# Mutating a minibinder against a DinB family protein

The target is a bacterial DinB family protein.

Target sequence: MSPDYLHDPESNTIGALLGHIAAVEVAYQVDTFEGRGLTPRERQEWGALLDLGERARREIRGRPVAYYLHLLKDVRQKTLGEFAKRDDDWLYEKTPFWGGQPANNYFKWFHVFEDEINHRGQIRWLCKRLPG

Starting binder sequence: QGSKHRISNIIQAFLRTAAFLLSIEVLAAEDDDDDDDDRESYEGAEAREERELRKLYRELLRELIETDPIGRRFLRQ

Here is the predicted structure of the unmutated complex.
């Protein structure tokens, strides 16, 4: 498996896309569970994965698939644990989103679900085109 | 509080299904390609999980549209 496989000079690798799914989920954990944005240190830690593109191509490499799958599982376990502490009242609470427009936590997490589905499609496309 | 479990249970089911399916897809790509591409049980399991994920996604989207005016504006961006 080549999580670092670069299909063309402008594409994202499988590893970067897997990490991106986790990073977007973390950003929304912080936003919806803690009511804040990422700190500068968190942006340094997650920034390449959040941004994708040339920075990710340069920085996100040299790790096995298992690293990314463990990262995804750990992030998802935290999400599920936090959801288990909450009820529908929390899902309907409105907080600022995209340019300050209010959105509830259901809407914010639906966006996280859409992001994962989109990048899952990209990952599937790459998996079918791996050399070998 | 009468409907809360329906929304939360759908979200948790979606998250578990998505994580499982993503893991299967990536790990399958790790396997050597060989003449076993015709194995019905492997393709059948993946297809079942894909259909379940799509069903859960449609349920989430329907709930968002029908019960949340913010969700409606999001869909029109």
């Amino acid at each position: 498996m080549s999580p670092d496989y670069l299909h063309d000079p402008e594409s994202n690798t499988i590893g970067a896309l897997l990490g991106h799914i986790a990073a977007v989920e973390v950003a929304y954990q912080v936003d919806t569970f803690e009511g804040r944005g990422l700190t500068p240190r968190e942006r340094q830690e997650w920034g390449a994965l959040l941004d994708l593109g040339e920075r990710a191509r340069r920085e996100i490499r040299g790790r096995p698939v298992a690293y990314y799958l463990h990262l995804l599982k750990d992030v998802r376990q935290k999400t599920l644990g936090e959801f288990a502490k909450r009820d529908d009242d929390w899902l309907y609470e409105k907080t600022p989103f995209w340019g300050g427009q209010p959105a509830n936590n259901y809407f914010k997490w639906f966006h996280v679900f859409e992001d994962e589905i989109n990048h899952r499609g990209q990952i599937r496309w790459l998996c079918k085109r791996l050399p070998g | 509080q009468g409907s809360k479990h329906r929304i939360s249970n759908i979200i948790q089911a979606f998250l578990r299904t998505a994580a499982f399916l993503l893991s299967i897809e990536v790990l399958a790509a790790e396997d050597d390609d060989d003449d076993d591409d015709d194995r019905e049980s492997y393709e059948g399991a993946e297809a079942r999980e894909e259909r379940e994920l799509r069903k859960l996604y449609r349920e989430l989207l329907r709930e968002l549209i029908e019960t949340d005016p913010i969700g409606r504006r999001f869909l029109r961006q």

All structures and binding outcomes here are predictions, with no measured affinities behind them.

## Binder helix 2 and the loop after it

The first candidate, Glu63→Lys, leaves predicted binding essentially unchanged. Both side chains rest against the target's Tyr106, which suggests that a long aliphatic stem matters more here than the charge at its tip. The binder moves somewhat: its Ile10 picks up the target's Asp88, Leu91 and Tyr106, while its Glu50 loses a salt bridge to the target's Arg120. The starting design remains the parent sequence.

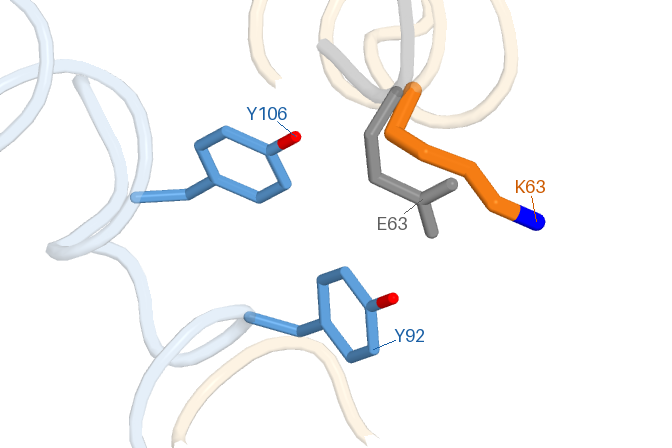
Glu63→Lys beside the target's Tyr92 and Tyr106, with the old side chain in gray, the new one in orange and target residues in blue. Here and below, any dashes link polar atoms that lie close in one sampled model; the description keeps to bonds found in a majority of the models.

Glu50→Leu together with Leu53→Asn gives a predicted loss. In the parent sequence, Glu50 forms salt bridges with the target's Arg120 and Arg124, and Leu53 lies against Arg120. The candidate cannot be placed reliably on the target. Removing the negative charge or making a nonpolar contact polar could each be responsible.

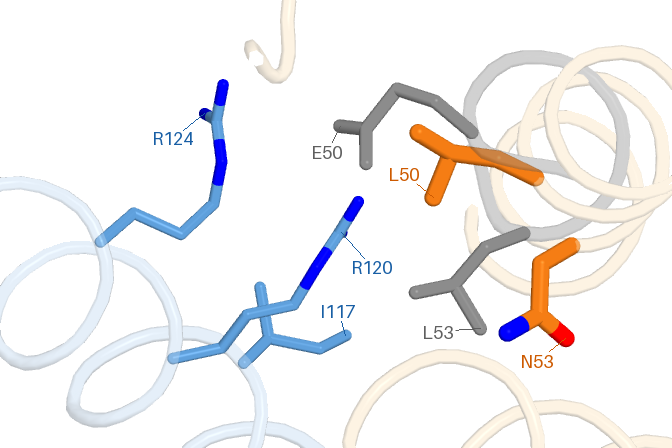
Glu50→Leu and Leu53→Asn near the target's Ile117, Arg120 and Arg124.

Pairing Tyr57→Leu with Leu64→Gly is also a predicted loss. The binder's Tyr57 contacts the target's Phe110 and hydrogen-bonds to its Glu114, while Leu64 sits among the target's Tyr106, Phe107 and Phe110. No trustworthy complex emerges, but leucine cannot supply that hydrogen bond, and glycine gives up a side chain and tends to weaken helices.

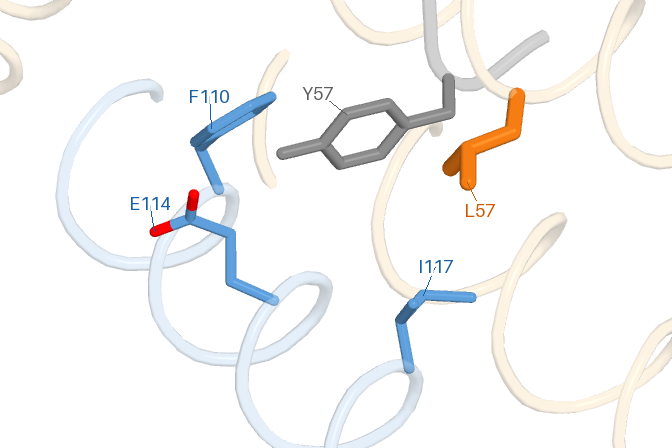
Tyr57→Leu, overlaid on the parent's pose, with the target's Phe110, Glu114 and Ile117.

Glu50→Gln plus Asp68→Tyr brings a predicted loss and an uncertain binding mode. Glutamine has the shape of Glu50 but lacks the charge to pair with the target's arginines. Tyrosine puts a bulky ring where the binder's loop residue Asp68 hydrogen-bonds to the target's Asn104. Either might hurt, and the parent sequence stays.

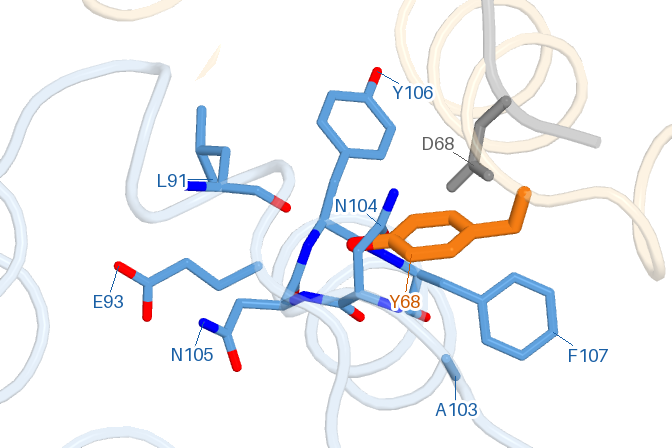
Asp68→Tyr, overlaid on the parent's pose, near the target's Asn104, Tyr106 and Phe107.

## Helix 1 opposite the target's Phe113

Phe14→Lys comes out as a predicted loss. The binder's Phe14 lies against the target's Phe113 and Ile117, and the lysine version has no dependable placement. A flexible, charged side chain is probably a poor substitute for a ring on such a hydrophobic surface.

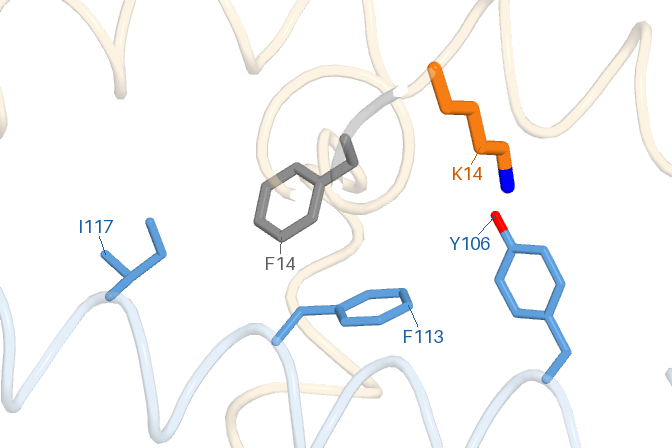
Phe14→Lys, overlaid on the parent's pose, with the target's Tyr106, Phe113 and Ile117.

Phe14→Tyr produces a large predicted gain. The ring keeps the target's Phe113 but no longer contacts Ile117. Elsewhere, the binder's N-terminal end settles against a target loop: His5 meets the target's Asp87, and the backbones of Lys4 and Ser8 hydrogen-bond with its Asp88. The binder's Phe74 lets go of the target's Phe107.

The new hydroxyl has no evident partner on the target, so local contacts do not explain the size of the gain. Tyrosine may preserve the aromatic contact while letting helix 1 seat a little differently. This candidate becomes the parent sequence.

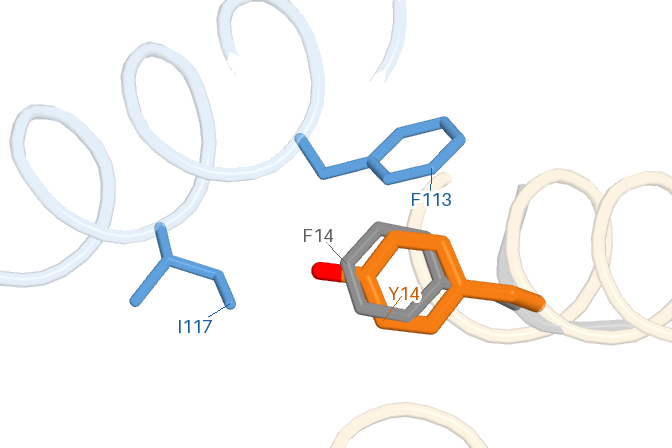
Phe14→Tyr beside the target's Phe113 and Ile117.

## Along helix 1 and around the target's Tyr106

Combining Ile11→Ala with Leu22→Ile leads to a large predicted loss. The binder's Ile11 nestles among the target's Phe83, Leu91, Tyr106 and Phe113, whereas alanine reaches only Phe83. Leu22 contacts the target's Leu18, Leu72 and Arg120, but isoleucine finds no consistent partner, and the binder docks differently. Both hydrophobic sites suffer, so this pair cannot separate the causes.

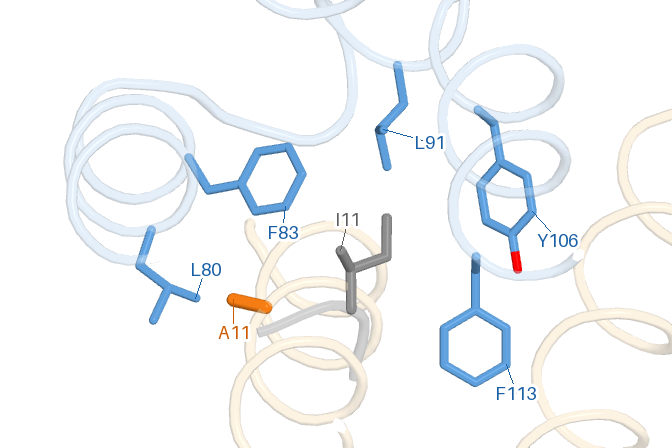
Ile11→Ala with the target's Phe83, Leu91, Tyr106 and Phe113.

For Glu63→Asp, the result is a large predicted loss. Aspartate still touches the target's Tyr106, but the binder adopts another orientation. Since lysine is tolerated here in the starting design, charge is an unlikely explanation. Aspartate's shorter stem and poorer fit to a helix would account for both results.

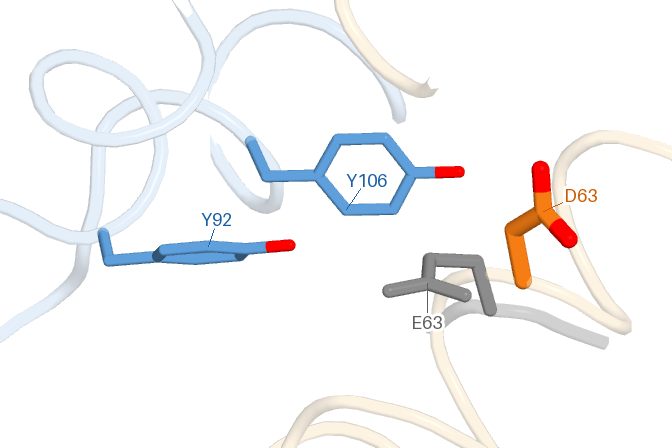
Glu63→Asp near the target's Tyr92 and Tyr106.

A large predicted loss follows Gln12→Arg. The binder's Gln12 lies across the target's Leu80 and Phe83, and with arginine the arrangement of the complex is unresolved. A longer, charged side chain may be hard to accommodate on that nonpolar patch.

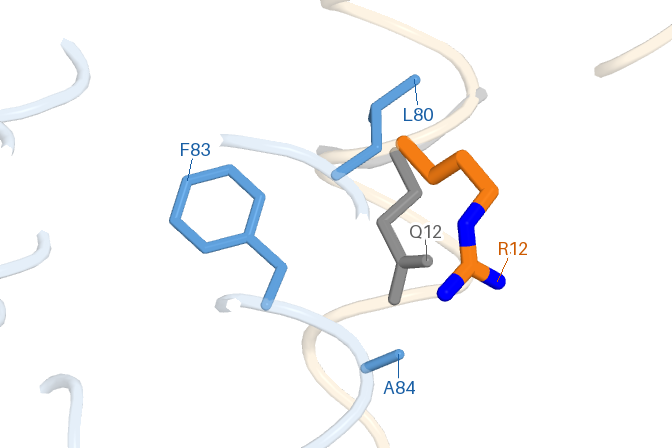
Gln12→Arg beside the target's Leu80, Phe83 and Ala84.

Glu25→Gln likewise amounts to a large predicted loss, with no convincing docked structure. The binder's Glu25 leans against the target's Arg124 and forms a salt bridge with it. Glutamine is nearly the same size, which points to the negative charge as the feature that matters.

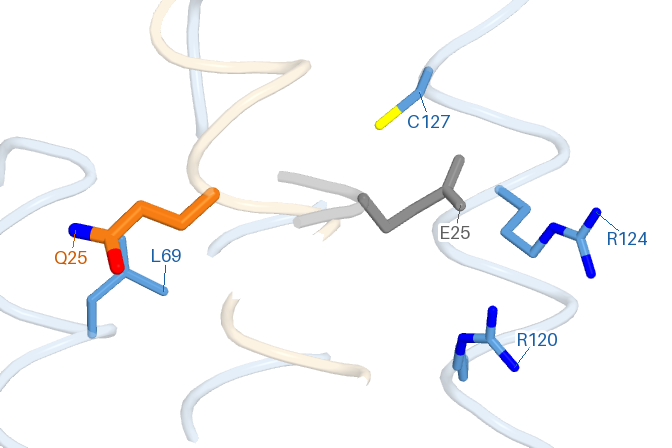
Glu25→Gln, overlaid on the parent's pose, with the target's Arg120, Arg124 and Cys127.

Ala18→Ser with Leu22→Ile registers a large predicted loss. The binder's Ala18 only grazes the target's Arg76 and Glu116, and serine grazes just Arg76. Ile22 again holds no stable contact. The binder slides, bringing its Ile10 onto the target's Phe83 but breaking the links of its Lys4 and His5 to the target's Asp88 and Asp87. Serine's polarity and isoleucine's branching are both possible causes.

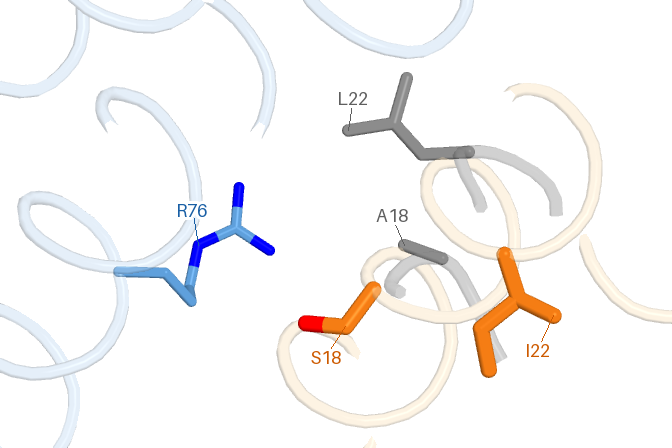
Leu22→Ile and Ala18→Ser near the target's Arg76, with the parent binder overlaid on the new pose.

On helix 2, Leu60→Val causes a large predicted loss. The binder's Leu60 fits against the target's Tyr106, Phe110 and Phe113, and its backbone hydrogen-bonds to Tyr106. The candidate's placement is too uncertain to read. Valine is shorter and branches next to the backbone, so it probably cannot fill that aromatic cluster.

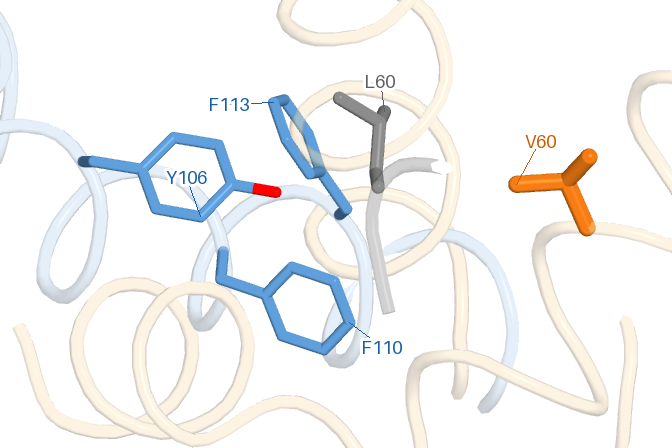
Leu60→Val, overlaid on the parent's pose, with the target's Tyr106, Phe110 and Phe113.

Leu15→Met alongside Ala18→Ser yields a large predicted loss. The binder's Leu15 touches the target's Arg76, Leu80, Phe83 and Phe113, with a backbone hydrogen bond to Arg76. In the rearranged complex, methionine retains only Leu80, and Ser18 just brushes Arg76. Leucine's compact, forked shape may suit this site better, though the serine could also contribute. The Tyr14 design is still the parent sequence.

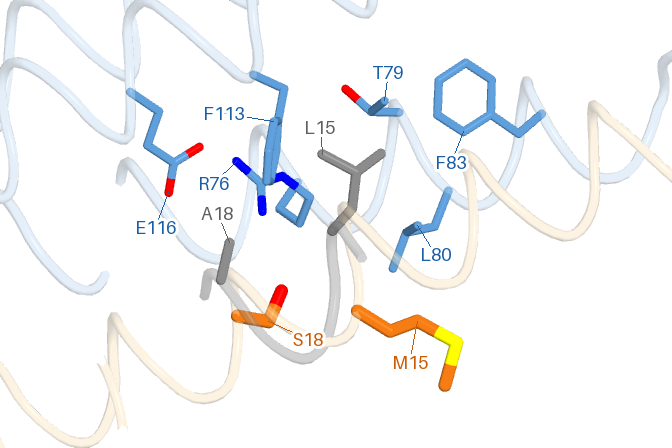
Leu15→Met and Ala18→Ser among the target's Arg76, Leu80, Phe83, Phe113 and Glu116.

## The target's Arg120, Arg124 and Asp87

Glu46→Arg together with Thr67→His gives a predicted gain. The binder's Glu46 has no lasting target contact, while Arg46 lies against the target's Arg124 despite their like charges. Position 67 only skims the target's Tyr92, before and after. Elsewhere, the binder's Asp68 gains contact with Tyr92 and a hydrogen bond to the target's Asn104, and His5 hydrogen-bonds to the backbone of the target's Arg86.

Arginines can stack, but these indirect contacts could matter as much, and neither mutation can be credited alone. Both go into the new parent sequence.

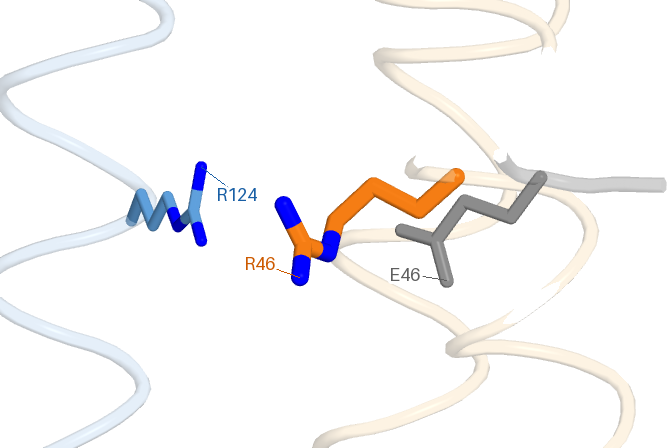
Glu46→Arg next to the target's Arg124.

Leu22→Ile on its own shows no clear predicted gain or loss, and is not kept. Leucine contacts the target's Leu18, Ile21, Leu72 and Arg120; isoleucine keeps Ile21 and Arg120 and trades the leucines for Glu116. This tolerance casts suspicion on Ile11→Ala and Ala18→Ser in the earlier pairs, although those were built on a different parent sequence.

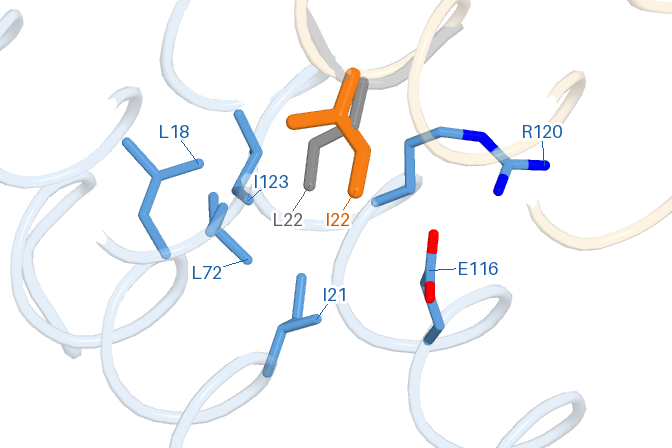
Leu22→Ile among the target's Leu18, Ile21, Leu72, Glu116 and Arg120.

With Glu50→Tyr comes a large predicted loss. The salt bridge to the target's Arg124 disappears, and the ring makes only glancing contact with the target's Ile117, Arg120 and Arg124. Other contacts go too, including that of the binder's Glu63 with the target's Tyr106. Leucine, glutamine and tyrosine at position 50 all appear in predicted losses, consistent with a need for negative charge, though only tyrosine is tested alone.

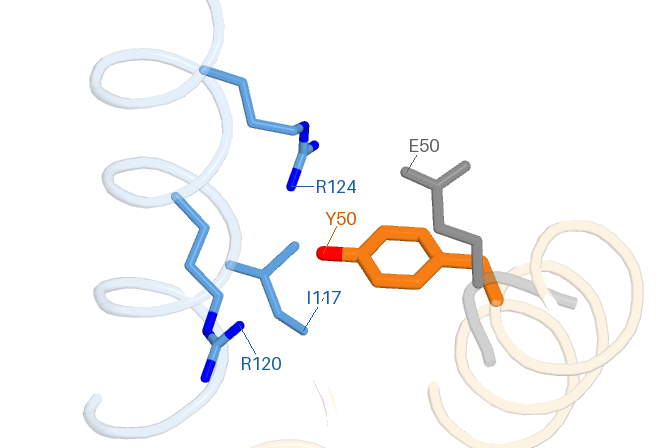
Glu50→Tyr facing the target's Ile117, Arg120 and Arg124.

Lys4→Arg is about neutral for predicted binding. Arginine keeps the main-chain hydrogen bond with the target's Asp88 and adds a salt bridge to its Asp87. However, the binder's His5 loses its bond to the target's Arg86, and Asp68 leaves the target's Tyr92. These changes may cancel out, and the parent sequence keeps lysine.

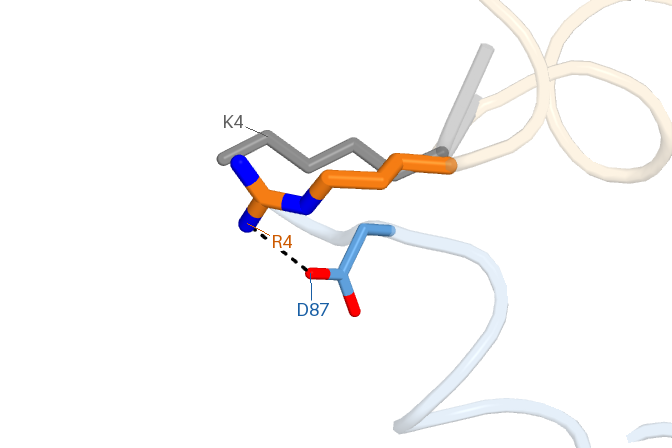
Lys4→Arg beside the target's Asp87.

## The interface as a whole

The best design carries Phe14→Tyr, Glu46→Arg and Thr67→His. It has a confidently modelled interface and represents a large predicted gain over the start.

Final binder sequence: QGSKHRISNIIQAYLRTAAFLLSIEVLAAEDDDDDDDDRESYEGARAREERELRKLYRELLRELIEHDPIGRRFLRQ

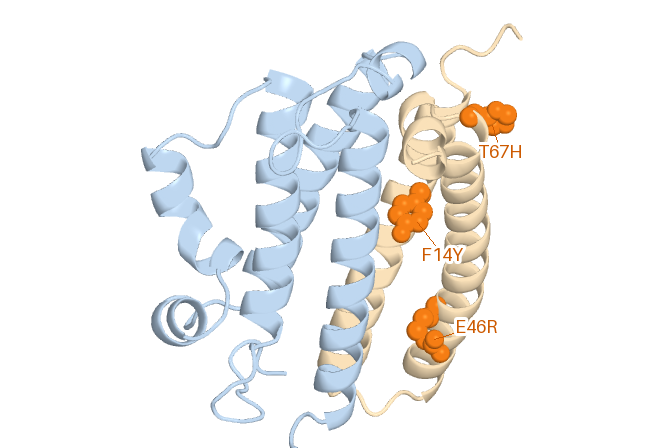
The final complex, with the target in pale blue, the binder in pale orange and the side chains that differ from the start as orange spheres.

The predictions favor a well-filled hydrophobic center over the target's Phe83, Leu91, Tyr106, Phe110 and Phe113. At binder position 14, that means an aromatic ring, with tyrosine ahead of phenylalanine and lysine disfavored. Position 60 prefers leucine to valine. The binder's Ile11, Leu15, Tyr57 and Leu64 also look worth keeping, as does the small Ala18, though the evidence for these comes from paired mutations.

Opposite the target's Arg124, the predictions favor glutamate at binder positions 25 and 50. Arg46 is accommodated nearby, with its support coming only in combination with His67. At the edges, position 63 appears to need a long side chain of either charge, position 22 accepts leucine or isoleucine, and position 4 accepts lysine or arginine.

The changes to avoid, on these predictions, are shrinking the central hydrophobic side chains, neutralizing Glu25 or Glu50, shortening Glu63 to aspartate, and placing arginine at binder position 12 against the target's Leu80 and Phe83.